# Fitting a minibinder to a sigma-70 surface

The surface this binder covers is mostly helical, with nonpolar and aromatic side chains bordered by polar and charged ones. It belongs to an RNA polymerase sigma-70 factor from Bacteroidaceae, and the sequence may represent just one domain.

Target sequence: MFKTSELEELFKENYDALCMFSMHYVEGFEAAEDIVMDSFSKLYEKVSAGEKIVSPKLYLYQMTKNASIDYVRKKLNLSPIVWRVPSGCLKPRWMS

The binder is a helical miniprotein of 64 residues.

Starting design: SLREFYRRVAESLVEALEEMREYDPEMYREELSDFLNMIEDGSYPEEFADILLPLIEEFLEKNQ

The two are predicted to dock like this:
């Protein structure tokens, strides 16, 4: 059974690789970092709750892939939020 | 050093491929193809691709 201290060390060892992996899908290092951190937080919660995870490393890669794809899909499906663009920058504010 | 960083990242990625092959073969096939395509089309820095490709080839030889 994985302890949380072992999980934190595993994450440190794999962080840069997970970010590079996420960038197969997403553009922008900051988005990749956010996705990887969120995936670790979810794994951390599951392990802390006593769930048995067979391979935490694979789980992180699976979650990172799924979250990266979801990020891209949400970016492509922005039409429902066009009328509520934050700070009014739908596109032409800085162009006008 | 940048070369040492690239080698650590490449080794970690190949270890992940090993985990995928064992526990998630569909993901393994997809990701192996993606890594090879990105090496071939120049998406990676040349120095990183030069480190990653031999590691993948060695992995493939051992895991026919």
């Amino acid at each position: 059974m994985f302890k949380t201290s072992e999980l934190e060390e595993l994450f440190k060892e794999n962080y840069d690789a997970l970010c590079m992996f996420s960038m197969h899908y997403v553009e922008g290092f900051e988005a990749a970092e956010d996705i990887v951190m969120d995936s670790f937080s979810k794994l951390y919660e599951k392990v802390s709750a006593g769930e048995k995870i067979v391979s935490p490393k694979l789980y992180l890669y699976q979650m990172t892939k799924n979250a990266s794809i979801d990020y891209v899909r949400k970016k492509l499906n922005l039409s429902p939020i066009v009328w509520r663009v934050p700070s009014g920058c739908l596109k032409p504010r800085w162009m006008s | 050093s940048l070369r040492e960083f690239y080698r650590r990242v490449a080794e970690s990625l190949v270890e992940a491929l090993e985990e995928m092959r064992e526990y998630d073969p569909e993901m393994y096939r997809e990701e192996l193809s993606d890594f090879l395509n990105m090496i071939e089309d120049g998406s990676y820095p040349e120095e990183f691709a030069d480190i990653l490709l031999p590691l993948i080839e060695e992995f493939l030889e051992k895991n026919q």

Nothing here has been measured: every structure and every effect on binding is a model's prediction. Each mutant adds one substitution to the current lead, the best design so far, which at first is the starting design.

## Around the target's His24, Lys65 and Trp83

Asp34, in binder helix 2, only grazes the target's His24 and Tyr25. Does D34L leave binding unchanged?

Prediction: No, binding goes up, and this mutant becomes the current lead. Leu34 packs against both rings, which probably suit a nonpolar neighbour better than a carboxylate. Binder Phe35 gains contact with target Phe21, while binder Tyr44 trades packing on target Met20 for His24.

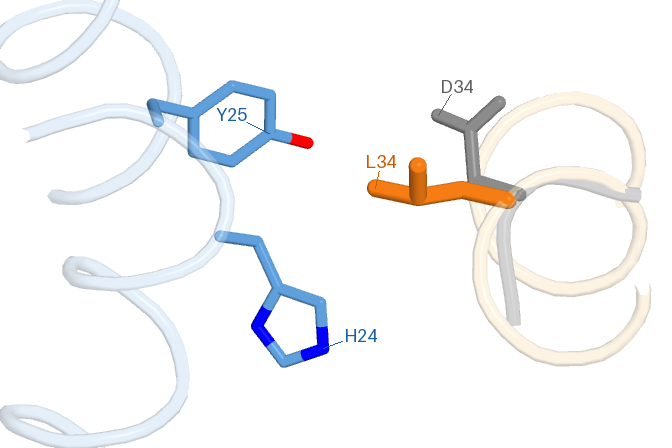
D34L beside the target's His24 and Tyr25, with the old side chain gray, the new one orange and target residues blue. Throughout, dashed lines are the polar contacts of just the one model drawn; the description keeps to bonds found in a majority of the models.

Phe48, in binder helix 3, rests against the target's Trp83. Does F48I compromise recognition of the target?

Prediction: Yes, recognition suffers. Ile48 contacts target Met20 instead, apparently a poor exchange for packing between aromatic rings.

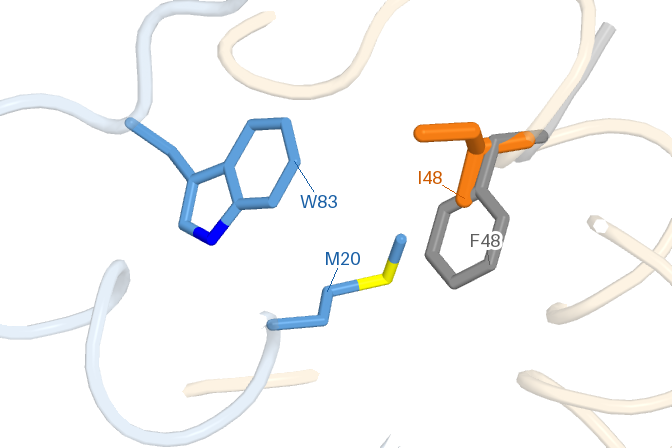
F48I with the target's Met20 and Trp83.

Glu31, in binder helix 2, packs against the target's Phe21 and Lys65, hydrogen-bonds to Tyr25 and forms a salt bridge with Lys65. How does the E31R mutant bind compared with the current lead?

Prediction: It binds far more weakly. No reliable pose emerges, so its contacts are unknown. Putting a positive charge beside Lys65 plausibly turns attraction into repulsion.

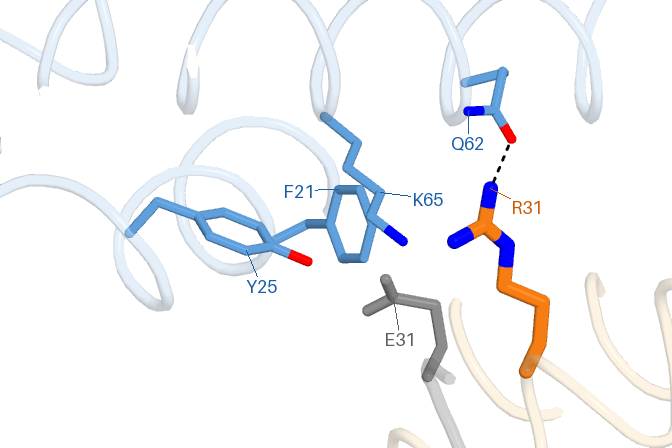
E31R with the target's Phe21, Tyr25, Gln62 and Lys65.

Back in helix 3, binder Phe48 lies against the target's Trp83. Does F48A leave binding unchanged?

Prediction: No, binding drops sharply. Ala48 makes no lasting target contact, and packing is also lost between binder Glu31 and target Lys65, and binder Phe35 and target Phe21. Removing the ring seems to loosen more than its immediate surroundings.

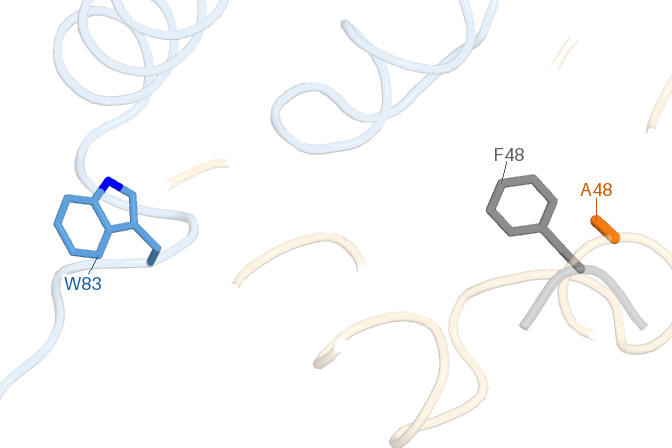
F48A with the target's Trp83.

Tyr44, in a binder loop, hydrogen-bonds to the target's His24 and packs against both His24 and Trp83. Does Y44D compromise recognition?

Prediction: No, recognition is about the same, and the lead stays. Asp44 keeps a hydrogen bond to His24, although the ring's packing disappears and binder Leu34 loses its His24 contact. The polar link may matter more here than bulk.

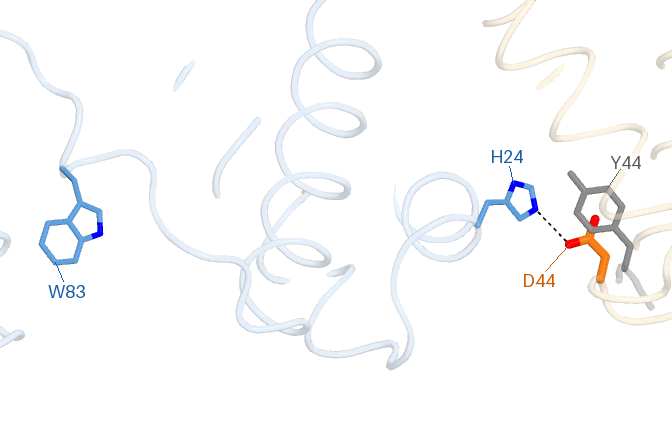
Y44D with the target's His24 and Trp83.

## Binder helix 1 and the loop after helix 2

Phe5, in binder helix 1, sits against the target's Asp16, Met20 and Val85. How does the F5Y mutant bind compared with the current lead?

Prediction: It binds more weakly. Tyr5 retains only Asp16, and binder Phe35 loses target Phe21. The added hydroxyl is probably unwelcome near the nonpolar Met20 and Val85.

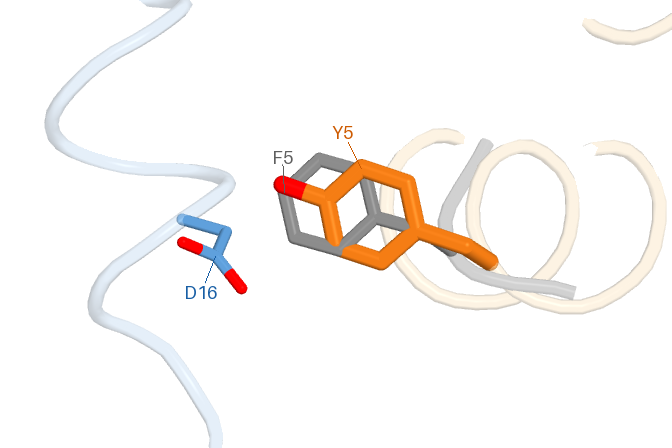
F5Y with the target's Asp16.

Binder Tyr44 supplies a hydrogen bond to target His24, plus packing there and on Trp83. Does Y44M leave binding unchanged?

Prediction: No, binding goes down. Met44 merely brushes His24, and binder Leu34 loses that residue too. Since the tolerated aspartate also costs the Leu34 contact, the missing hydrogen bond is the likelier cause.

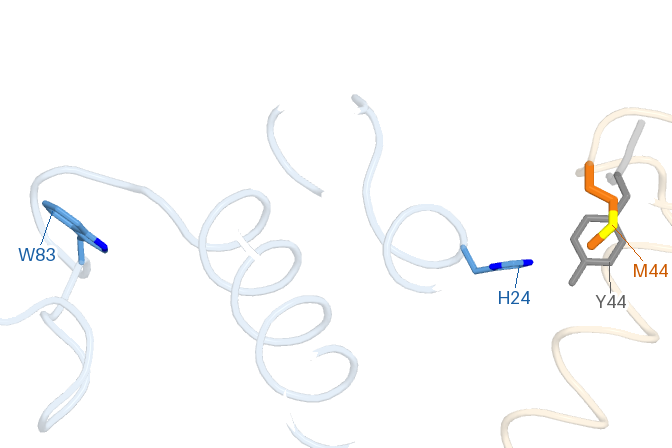
Y44M with the target's His24 and Trp83.

Does Y44I, replacing the same binder tyrosine against the target's His24 and Trp83, compromise recognition?

Prediction: Yes, severely. Ile44 hardly reaches His24, and binder Leu34 again loses its packing there. Like methionine, isoleucine cannot supply the hydrogen bond. The contacts do not explain its larger penalty, though its branched shape may fit the loop poorly.

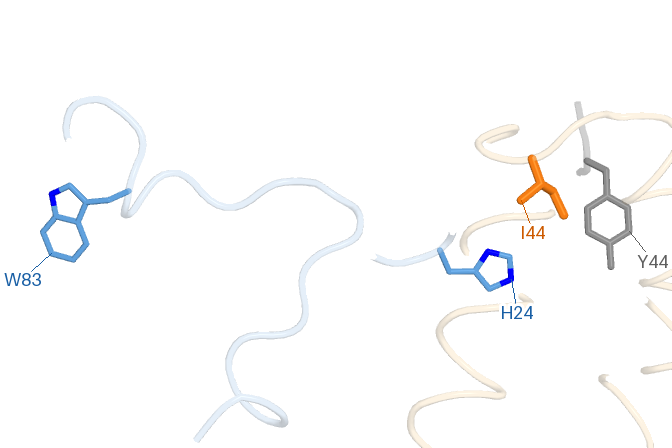
Y44I with the target's His24 and Trp83.

Leu13, in binder helix 1, contacts the target's Phe21. How does the L13V mutant bind compared with the current lead?

Prediction: It binds more weakly. Val13 only skims the target's Ala17, Met20 and Tyr61, and the binder shifts. Its Phe35 picks up target Met20, but Leu34 loses target Tyr25 and Met38 loses target His24. Valine looks too short to fill this space.

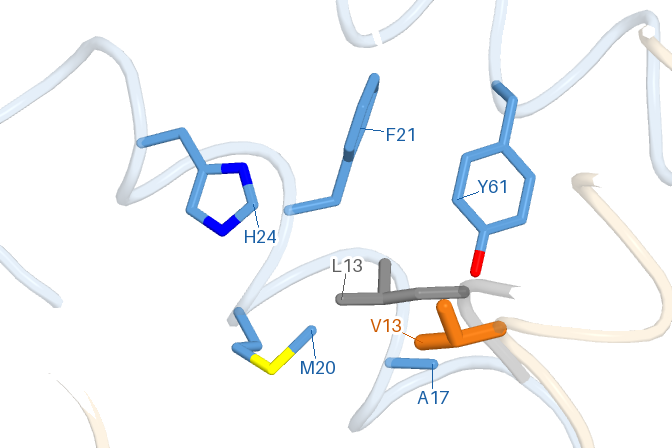
L13V with the target's Ala17, Met20, Phe21, His24 and Tyr61.

## The target's Lys65 edge and nonpolar patch

Glu30, in binder helix 2, forms a salt bridge with the target's Lys65. Does E30L leave binding unchanged?

Prediction: No, binding falls steeply. Leu30 makes only glancing contact with Lys65, and binder Phe35 loses target Phe21. Together with E31R, this suggests that the lysine needs both acidic partners.

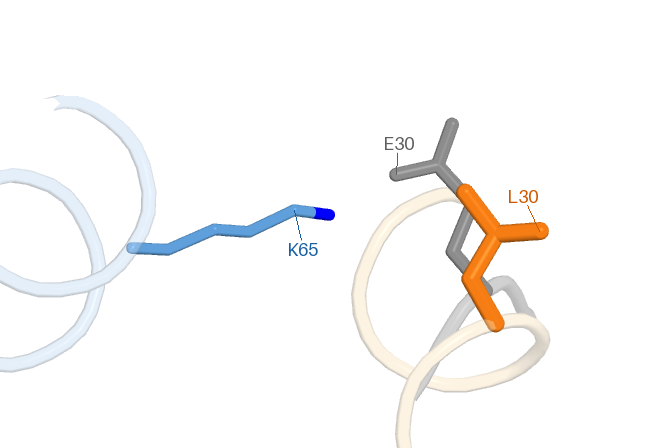
E30L with the target's Lys65.

Val9, in binder helix 1, nestles against the target's Asp16, Ala17 and Met20. Does V9F compromise recognition?

Prediction: No, recognition is essentially unaffected, and the substitution is not kept. Phe9 holds Ala17 and Met20, gives up Asp16 and reaches Phe21 and Trp83. There seems to be room for a ring, but the new contacts bring no clear gain.

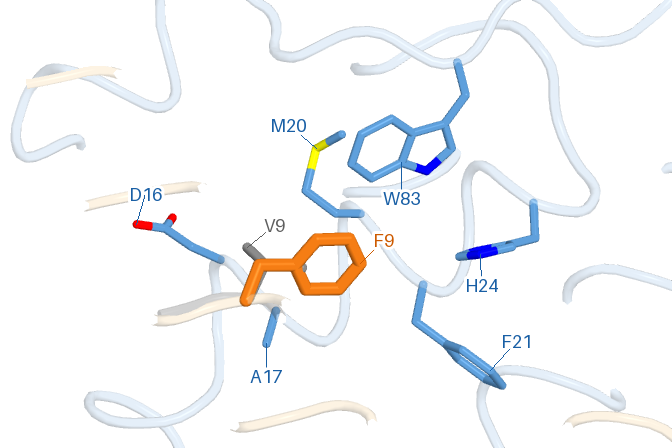
V9F with the target's Asp16, Ala17, Met20, Phe21, His24 and Trp83.

The lead still has Phe48 against the target's Trp83. How does the F48V mutant bind by comparison?

Prediction: It binds far more weakly. Val48 has no consistent target contact, and the binder moves, losing the packing of its Phe35 on target Phe21 and its Tyr44 on target His24. Like alanine, valine is probably too small to support this region.

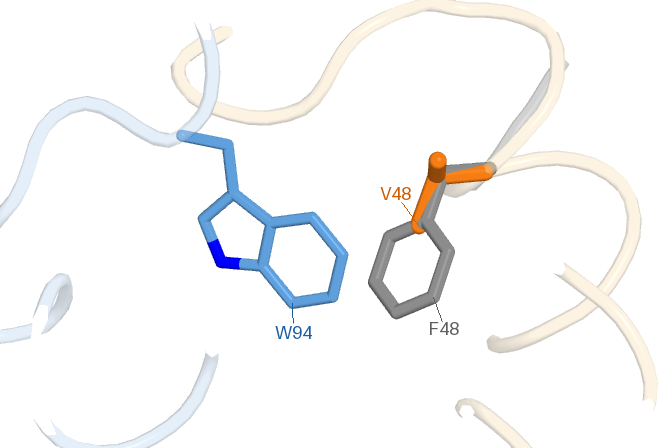
F48V with the target's Trp94.

## Contacts from binder helices 1 and 3

Glu19, in binder helix 1, hydrogen-bonds to the target's Ser55. Does E19Y leave binding unchanged?

Prediction: Yes, roughly unchanged, so the lead stays. Tyr19 packs against Ser55 and Leu58, while target Lys57 gains a hydrogen bond from binder Ser12 and packing from binder Glu15. These gains may simply offset the lost bond.

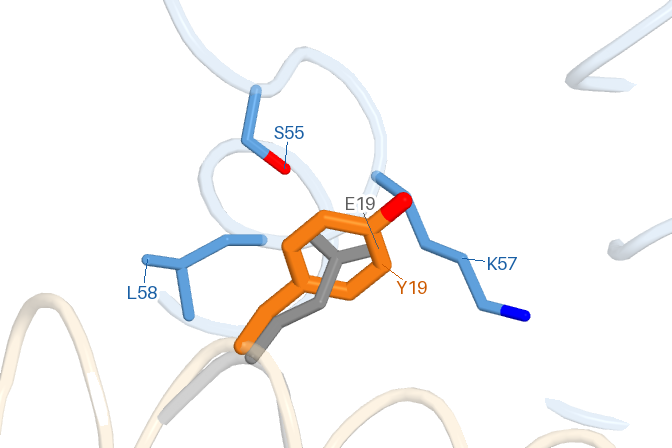
E19Y with the target's Ser55, Lys57 and Leu58.

Does F48M, at the binder position that packs against target Trp83, compromise recognition?

Prediction: Yes, recognition is weakened. Met48 forms no persistent target contact. Methionine and isoleucine cost less than alanine and valine, suggesting that bulk helps, perhaps within the binder itself, but none matches phenylalanine.

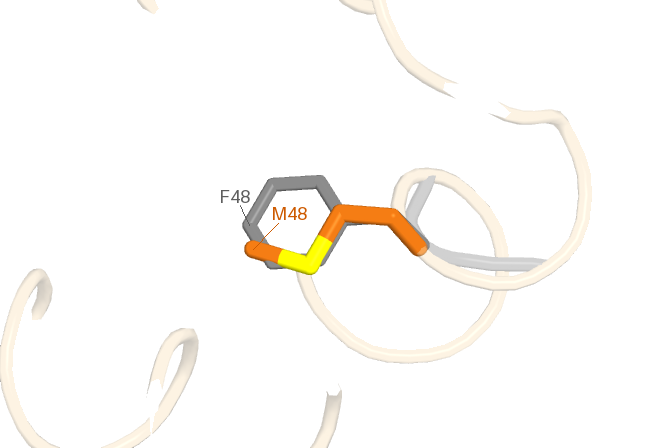
F48M, with no target residue close enough to be drawn.

The binder's own Met20, in helix 1, lies against the target's Leu58 and Tyr61. How does the M20Q mutant bind compared with the current lead?

Prediction: It binds more weakly. Gln20 keeps only faint contact with either, and the pose changes: binder Glu19 gains target Leu58, while binder Phe35 loses target Phe21. Glutamine is similar in length, so its polar amide is the likely problem.

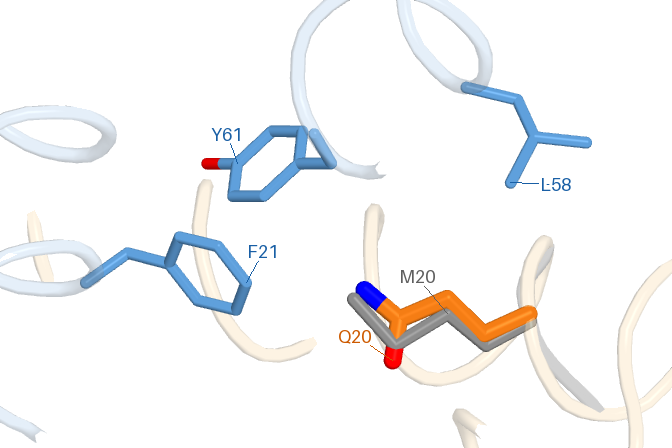
M20Q with the target's Phe21, Leu58 and Tyr61.

Binder Leu13 leans on the target's Phe21. Does L13F leave binding unchanged?

Prediction: No, binding goes up, and this mutant becomes the current lead, with D34L retained. Phe13 packs against the target's Ala17, Met20, Phe21, His24, Tyr61 and Trp83. Binder Leu2 gains target Leu90, although binder Leu34 loses target Tyr25. The ring appears to fill a hollow that leucine fills only partly and valine less still.

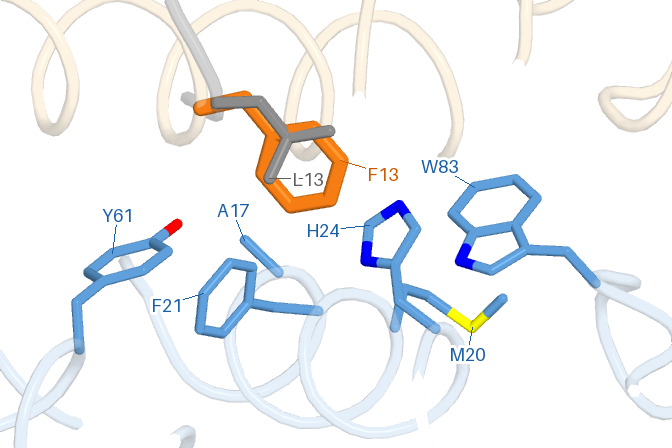
L13F with the target's Ala17, Met20, Phe21, His24, Tyr61 and Trp83.

## Binder helix 2 and the loop before it

Met38, in binder helix 2, touches the target's His24 and Trp83. Does M38I compromise recognition?

Prediction: No, recognition is about the same, and the lead stays. Ile38 keeps His24 but not Trp83, and binder Leu2 loses target Leu90. Neither lost contact appears essential.

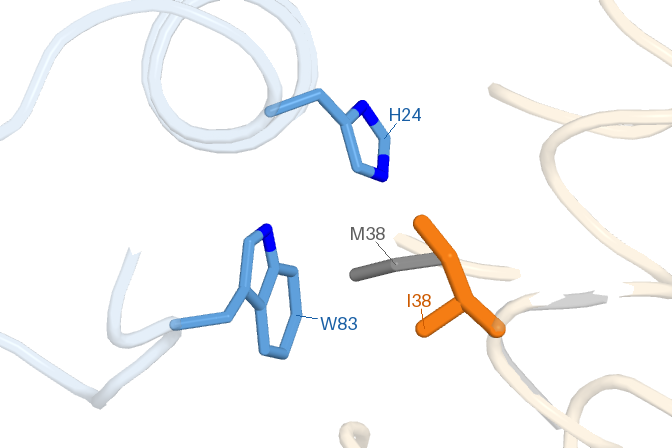
M38I with the target's His24 and Trp83.

The binder's Asp24, in a loop, hydrogen-bonds to the target's Gln62. How does the D24N mutant bind compared with the current lead?

Prediction: It binds much as the lead does and is not carried forward. Asn24 preserves the hydrogen bond, though binder Leu2 loses target Leu90. A neutral partner such as glutamine apparently does not require the charge.

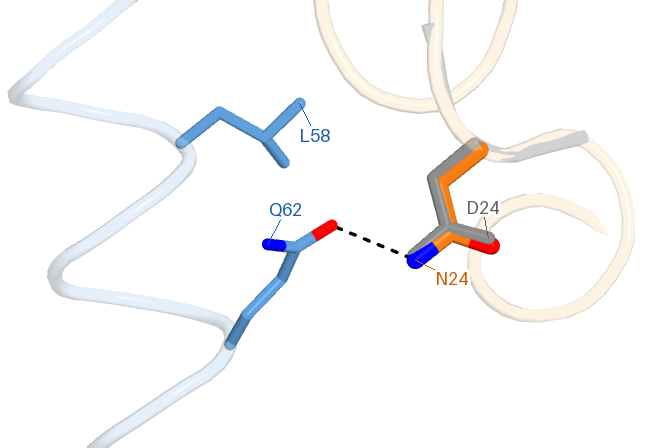
D24N with the target's Leu58 and Gln62.

## What this surface wants from a binder

The best design overall is D34L+L13F. It is predicted to bind far better than the starting design, with a confidently modelled interface.

Final sequence: SLREFYRRVAESFVEALEEMREYDPEMYREELSLFLNMIEDGSYPEEFADILLPLIEEFLEKNQ

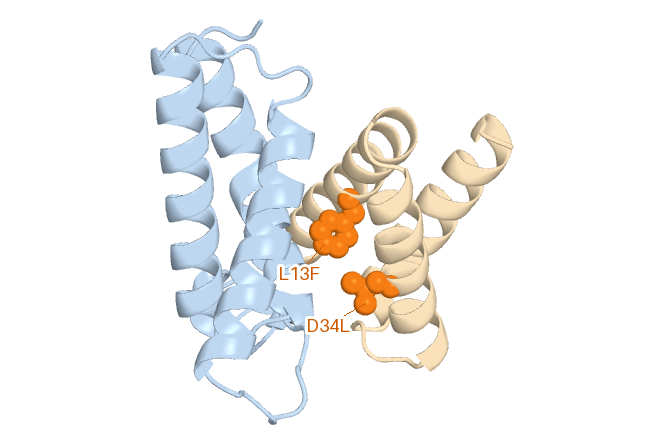
The final complex, with the target pale blue, the binder pale orange and the side chains changed by D34L+L13F as orange spheres.

The predictions favor a well-filled nonpolar centre. That means phenylalanine at binder position 13, among the target's aromatic residues, and leucine at 34 against target His24. They also favor keeping binder Phe48 against target Trp83, binder Phe5 against target Met20 and Val85, and binder Met20 against target Leu58 and Tyr61.

Around that centre, they favor specific polar partners: binder Glu30 and Glu31 for target Lys65, and a side chain at binder position 44, tyrosine or aspartate, that can hydrogen-bond to target His24. Binder positions 9, 19, 24 and 38 each tolerate the one alternative tried, without clear benefit.

The changes to avoid, according to these predictions, are shrinking binder positions 13 or 48, adding polarity at 5 or 20, making 44 purely nonpolar, and removing or reversing the negative charge facing the target's Lys65.